The starting design was a 63-residue minibinder modelled against a bacterial xylose isomerase. Its first strand paired with a target strand, its helix lay against a target helix, and loops flanked both. All structures and outcomes described here were computed rather than measured, and real binding may differ.

Target sequence: MGRREGYETLLNTDLRQEREQIGRFMQMVVEHKHKIGFQGTLLIEPKPQEPTKHQYDYDVATVYGFLKQFGLEKEIKVNIEANHATLAGHSFHHEIATAIALGIFGSVDANRAIHS

Starting sequence: GPNRRVIRPKLKLLPPDRRDAGQVRAARRLARDTRQIARDLSNPDTEIPEDISIGFVGDDDVN

In silico complex, binder last:
Amino acid sequence: MGRREGYETLLNTDLRQEREQIGRFMQMVVEHKHKIGFQGTLLIEPKPQEPTKHQYDYDVATVYGFLKQFGLEKEIKVNIEANHATLAGHSFHHEIATAIALGIFGSVDANRAIHS
Amino acid sequence: GPNRRVIRPKLKLLPPDRRDAGQVRAARRLARDTRQIARDLSNPDTEIPEDISIGFVGDDDVN
Repeated sequence: MGRREGYETLLNTDLRQEREQIGRFMQMVVEHKHKIGFQGTLLIEPKPQEPTKHQYDYDVATVYGFLKQFGLEKEIKVNIEANHATLAGHSFHHEIATAIALGIFGSVDANRAIHS
Repeated sequence: GPNRRVIRPKLKLLPPDRRDAGQVRAARRLARDTRQIARDLSNPDTEIPEDISIGFVGDDDVN
């Protein structure tokens, strides 16, 4: 979850505005999920880069900070892809253990895609 | 262009323990309505595109 286009630097980025817009979007999706009676769990898939660097869902810890900021940590969990954990500089196990410790573990994707 | 701020959420759905036809329909409705929510929250400075990737874990997308 993050920028698909734009600069690779933060020099022209309004982090507060972008985070608040993503946060409000995710709150509205959760509210709507409950309104229509979908009983499954909404997941964010952490990914540190591609198409842009500095993704707002860089890794599990980064997602947790976002979820906590917007009061979503009980509603939204993570789907951990092994290639994305490695790209973030973590082991697959580390990201799983972190999600469990923080109470936001959802699922895993152990795919073998090594290209973006 | 390359200077436009585009925030593209990437969402997956973990199905409930019992994924019946009603829950599949609810998931499809959520995916459709999520695109409308993205449209409603887009502004001139920051876009949330309607072509949001959303689908069950292990599937491509829910449409």

Binder Lys12 and Leu14 formed backbone hydrogen bonds with target Leu43 and Thr41. Binder Leu13, Gln23, Ala26, Ala27, Leu30 and Phe56 surrounded target Phe38, while Pro9, Thr34, Ile37, Leu41, Ile48 and Ile52 covered target Phe25. Each variant below added binder mutations to the running best.

## Variant 1

The binder carrying P9M and L30F was predicted to underperform the running best, the starting design. Loop Met9 added target Met1 and Met26 to its Phe25 contact. Helix Phe30 kept target Lys33 and Phe38 but exchanged Ile36 for Val29 and Leu42. Binder Leu41 lost its backbone hydrogen bond to target Gln21, so the larger side chains may have disturbed the fit.

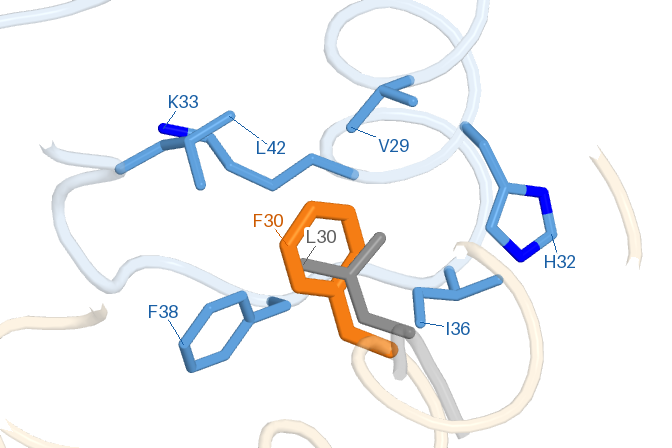
L30F near target Val29, Lys33, Ile36 and Phe38, with the old side chain gray, the new one orange and target residues blue. The close-ups each come from a single predicted structure, whose polar contacts are dashed; the text follows the consensus of the predictions, so the two can differ.

## Variant 2

With Q23E and I52V, predicted binding became far worse. Helix Gln23 had hydrogen-bonded to the backbone of target Gly37 and Gln39, whereas Glu23 only grazed Phe38. Glutamate cannot donate hydrogen bonds to backbone carbonyls, a plausible cause. However, the shorter loop residue Val52 also largely withdrew from target Phe25.

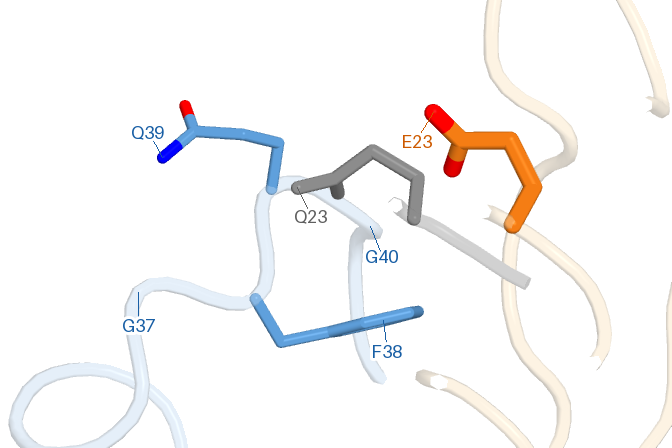
Q23E beside target Gly37, Phe38 and Gln39.

## Variant 3

On introducing L11E and L13H, modelled binding deteriorated. These strand leucines had rested against target Met26 and Phe38, respectively. Neither replacement held a consistent contact, and the binder adopted a different pose. Polar groups were probably poorly suited to this hydrophobic surface.

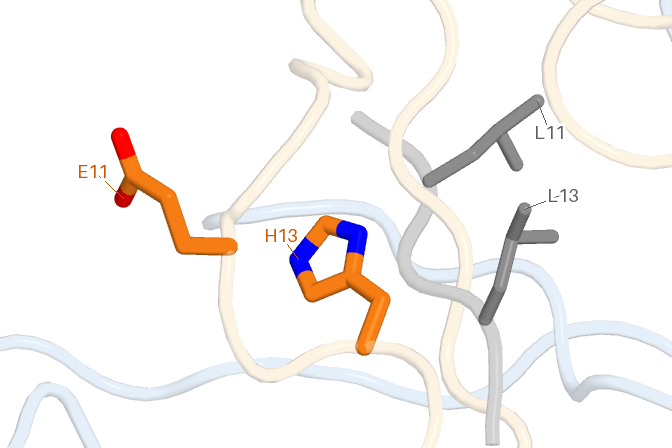
L11E and L13H, with the old binder superimposed on the new pose and no target residue near enough to draw.

## Variant 4

With G1A and I52Y, the binder was expected to bind less avidly. Position 1 stayed clear of the target. Tyr52 hardly reached target Phe25, which binder Ile48 also released. Both smaller and larger replacements had now eroded this contact, suggesting that isoleucine fitted best, although neither was tested alone.

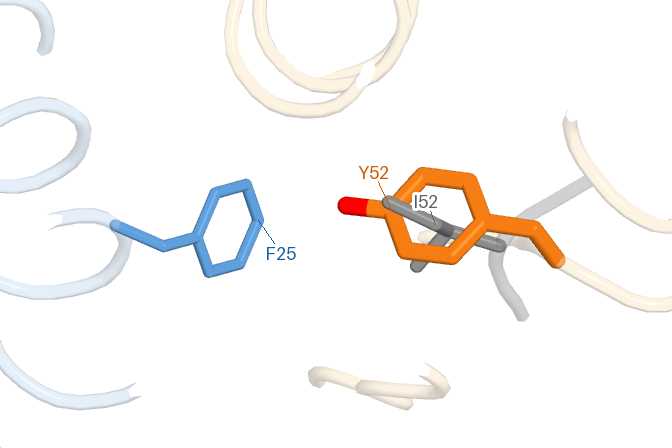
I52Y beside target Phe25.

## Variant 5

K10N with L13Q gave looser predicted binding. Loop Asn10 removed a like-charge pairing with target Lys47, touched Met1 and hydrogen-bonded to Asp57. Strand Gln13 still met target Phe38, but placing a polar amide against that ring may have outweighed these gains.

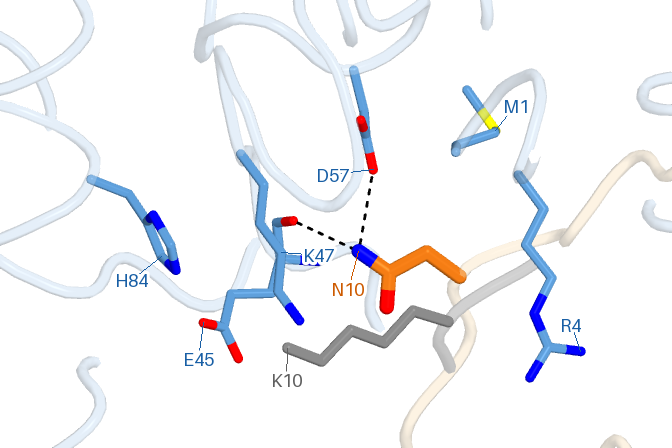
K10N among target Met1, Lys47 and Asp57.

## Variant 6

The binder carrying R8K and F56W roughly matched the running best in predicted binding. The pose shifted, and loop position 8 exchanged backbone hydrogen bonding with target Gly2 for contact with Phe25. Trp56, in the second strand, left target Phe38, suggesting that this contact was dispensable or compensated.

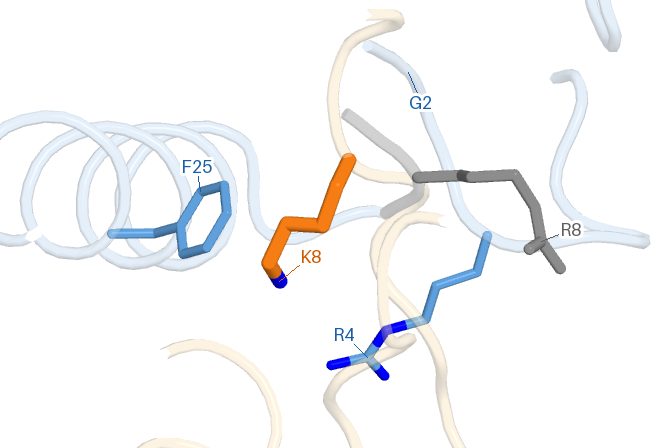
R8K near target Gly2, Arg4 and Phe25.

## Variant 7

For V6A and R29N, computed binding stayed about where it was. Loop Ala6 lost valine's contacts with target Arg4 and Glu5, and helix Asn29 only brushed Ile36. In the shifted pose, binder Arg8 and Lys10 gained hydrogen bonds through their backbones to target Lys47 and Glu45, possibly offsetting the losses.

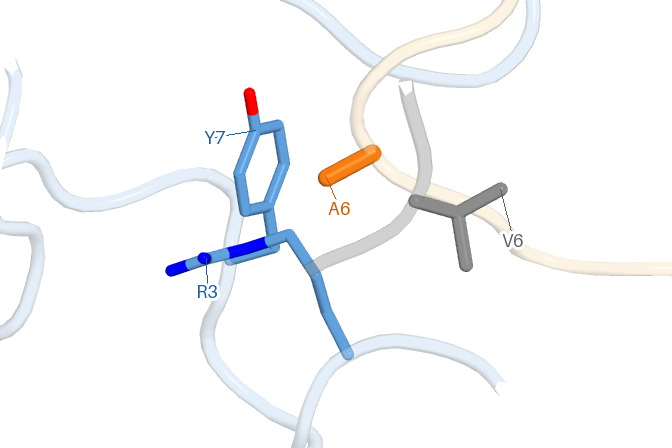
V6A near target Arg3 and Tyr7, with the old binder superimposed on the new pose.

## Variant 8

After I37V and L41F, predicted binding declined. Helix Val37 kept target Phe25 and Met28 but no longer reached Val29. Loop Phe41 retained leucine's contacts with target Arg24, Phe25 and Met28, and now leaned against Gln21 without hydrogen-bonding to it. Binder Thr46 also lost its backbone hydrogen bond to that glutamine.

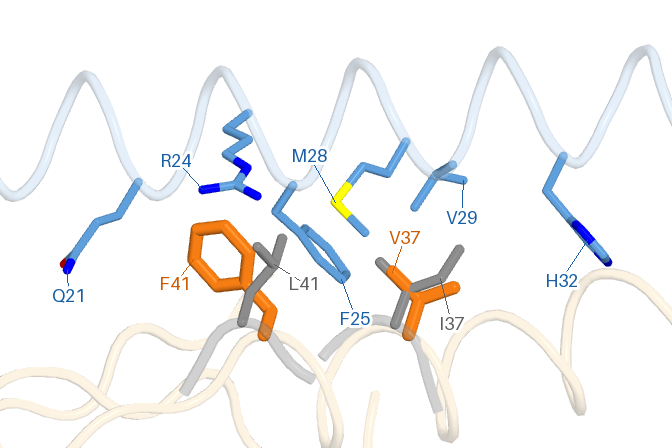
I37V and L41F facing target Gln21, Phe25, Met28 and Val29.

## Variant 9

With K10M and L41F, the binder was expected to bind much as before. Met10 replaced the like-charge pairing with an uncharged contact to target Lys47, and Phe41 behaved as in variant 8. Either I37V had caused that earlier decline, or K10M here offset a cost of L41F.

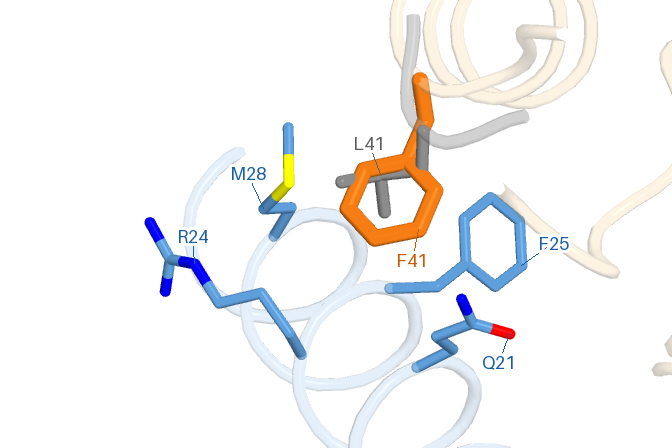
L41F beside target Gln21, Arg24, Phe25 and Met28.

## Variant 10

L13R with L14Q gave far looser predicted binding. Arg13 still touched target Phe38. Gln14 kept its backbone pairing with target Thr41 and its contact with Leu43, but lost the packing against Thr41, and the pose shifted. Every polar replacement of Leu13 had accompanied a decline, suggesting that strand pairing needed hydrophobic support.

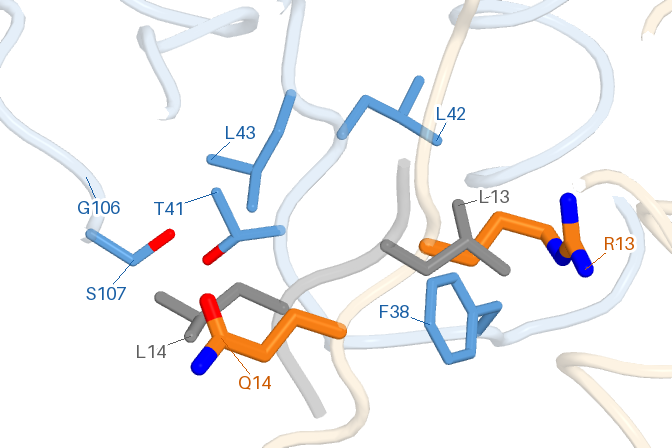
L13R and L14Q along target Phe38, Thr41, Leu42 and Leu43.

## Variant 11

The binder carrying I7M and K12Q fell short of the running best in predicted binding. Loop Met7 abandoned isoleucine's contacts with target Glu18 and Ile22, and binder Arg5 lost its salt bridge to Glu18. Strand Gln12 kept its backbone pairing but replaced the target Glu45 salt bridge and Leu43 packing with hydrogen bonds to Glu45 and Asn79. Either mutation could have been responsible.

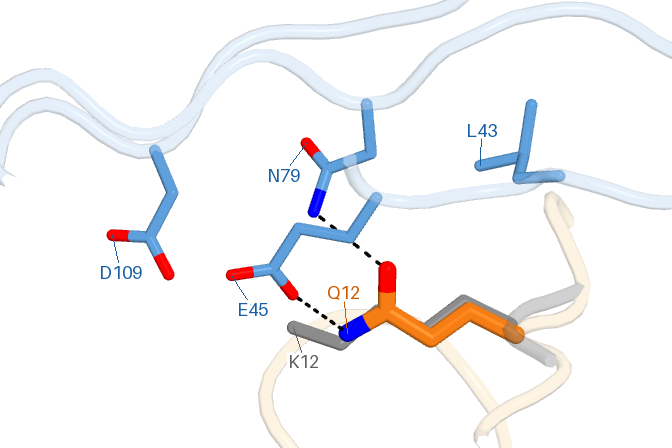
K12Q near target Leu43, Glu45 and Asn79.

## Variant 12

With P15V and T46I, predicted binding improved, and this variant became the running best. Pro15 had only skimmed target Gly40, whereas Val15, a residue well suited to strands, reached Phe38. Loop Ile46 stayed against target Gln21 without the former backbone hydrogen bond. Binder Lys10 gained backbone pairing with target Glu45, although Lys12 lost its salt bridge there. Longer strand pairing and better coverage of Phe38 may explain the gain.

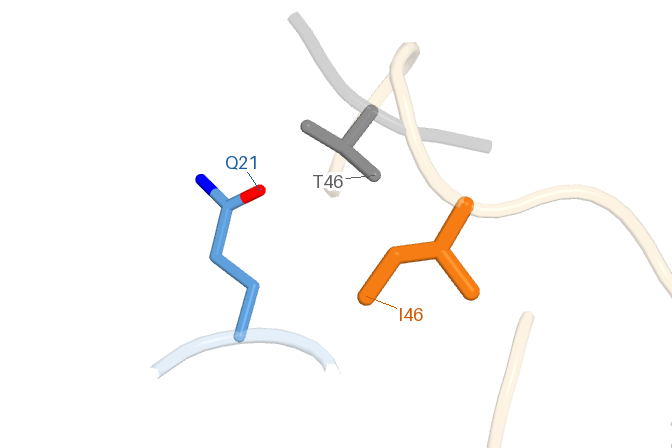
T46I beside target Gln21, with the old binder superimposed on the new pose.

## Variant 13

Upon adding R29A and D33Y, modelled binding held about steady. Both lay in the helix: Ala29 largely released target Ile36, and Tyr33 met His32 without aspartate's hydrogen bond. As in variant 7, the long side chain at position 29 appeared dispensable.

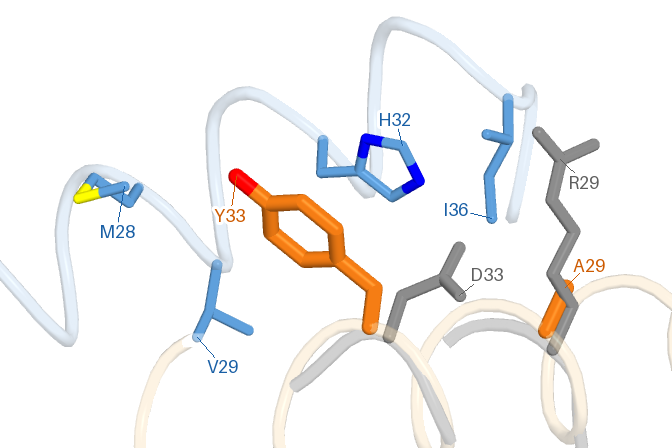
R29A and D33Y opposite target His32 and Ile36.

## Variant 14

With N3Q and N63H, the binder was expected to bind about as avidly as before. Asn3 had only grazed target Arg4 and Tyr7, Gln3 made no lasting contact, and position 63 stayed off the interface. These terminal positions probably contributed little.

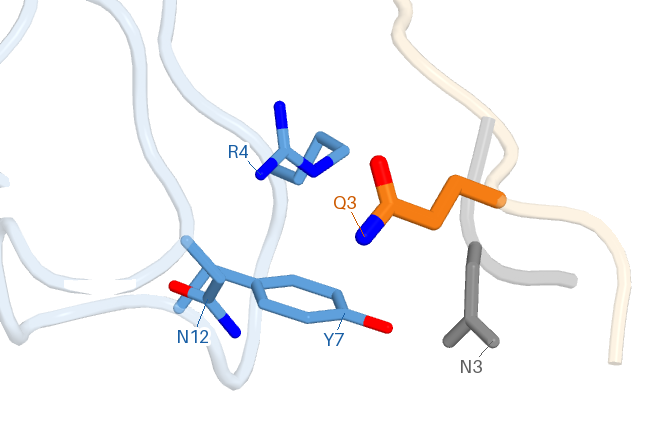
N3Q near target Arg4, Tyr7 and Asn12.

## Variant 15

R8P with L11I gave tighter predicted binding, and both were carried forward. Loop position 8, by then backbone-bonded to target Met1, gave up that interaction and settled against Phe25. Strand Ile11 kept target Met26 and exchanged Ile44 for Phe25. Lys8 had also reached this ring without a net gain, so any benefit may have come from proline's rigidity, the branched isoleucine, or both.

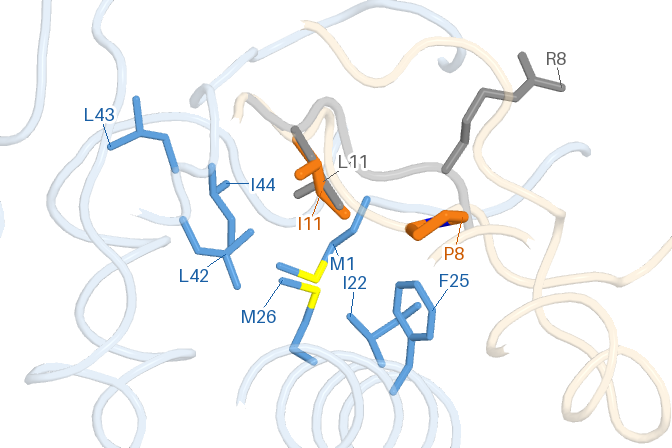
R8P and L11I near target Met1, Phe25, Met26 and Ile44.

## Variant 16

The binder carrying R4H and L41K was about level with the running best in predicted binding. Loop His4 removed a like-charge pairing with target Arg3 and only skimmed Asn12. Lys41 lost leucine's contacts with target Phe25 and Met28. These effects may have cancelled, or both may have been minor.

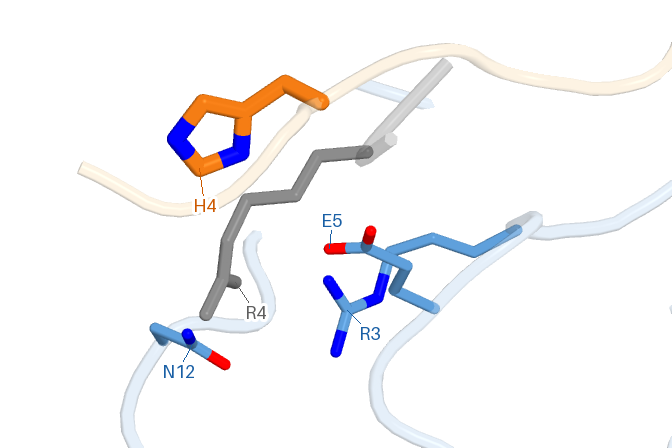
R4H near target Arg3, Glu5 and Asn12.

## Variant 17

For K10D and I46L, computed binding was essentially unchanged. Asp10 kept the backbone pairing with target Glu45 and formed a salt bridge to Lys47, but approached the like charge of Glu45. Flanked by opposite charges, this position may have gained little from either sign. Leu46 retained target Phe25 but left Gln21.

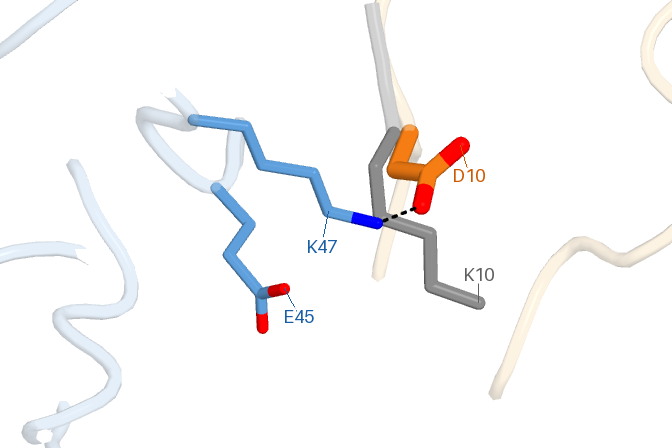
K10D near target Glu45 and Lys47.

## Variant 18

After D33L and T34A, predicted binding improved, giving a new running best. Helix Leu33 gave up the hydrogen bond to target His32 but lay against both His32 and Ile36. Ala34 largely withdrew from target Phe25 and Val29, while binder Leu30 gained contact with Val29. Tyr33 had not reached Ile36, so leucine may have fitted better. Alanine may also have stabilized the helix.

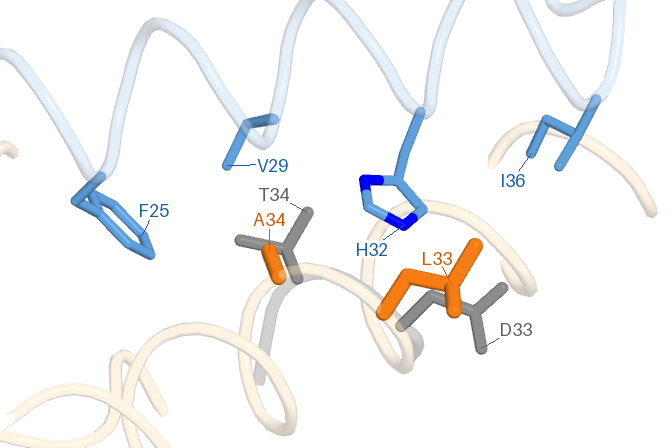
D33L and T34A opposite target Phe25, Val29, His32 and Ile36.

## Final design and target preferences

Variant 18 was the best design overall, carrying R8P, L11I, P15V, D33L, T34A and T46I. It was predicted to bind far better than the starting design, with a confidently modelled interface.

Final sequence: GPNRRVIPPKIKLLVPDRRDAGQVRAARRLARLARQIARDLSNPDIEIPEDISIGFVGDDDVN

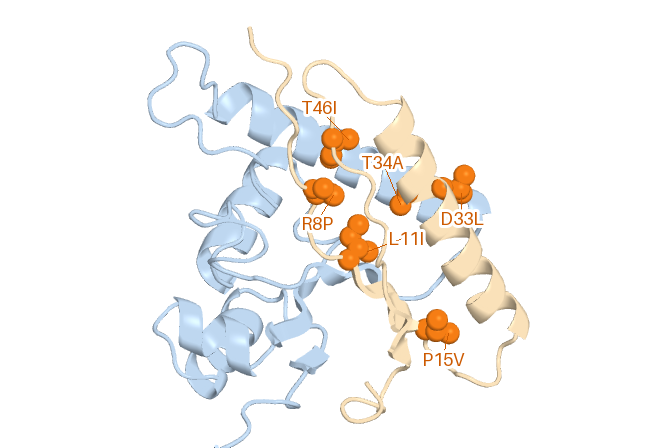
The final complex, with the target pale blue, the binder pale orange and side chains differing from the start as orange spheres.

The predictions favored backbone pairing of binder positions 10, 12 and 14 with target Glu45, Leu43 and Thr41, supported by hydrophobic side chains. Target Phe38 was best enclosed by binder Leu13, Val15, Ala26, Ala27 and Leu30, with Gln23 hydrogen-bonding to the adjacent backbone. Target Phe25 suited nonpolar residues such as binder Pro8, Ile11, Ile37 and Ile46, while target His32 and Ile36 suited binder Leu33, introduced alongside Ala34.

Because mutations came in pairs, individual contributions remained inferences. The predictions disfavored polar or charged residues at binder positions 11, 13 and 14, glutamate at 23, and shortening Ile37. They also disfavored the variants that enlarged Pro9 and Leu30, replaced Ile7 and Lys12, or resized Ile52. The termini and the side chains at 10, 29 and 41 appeared more permissive.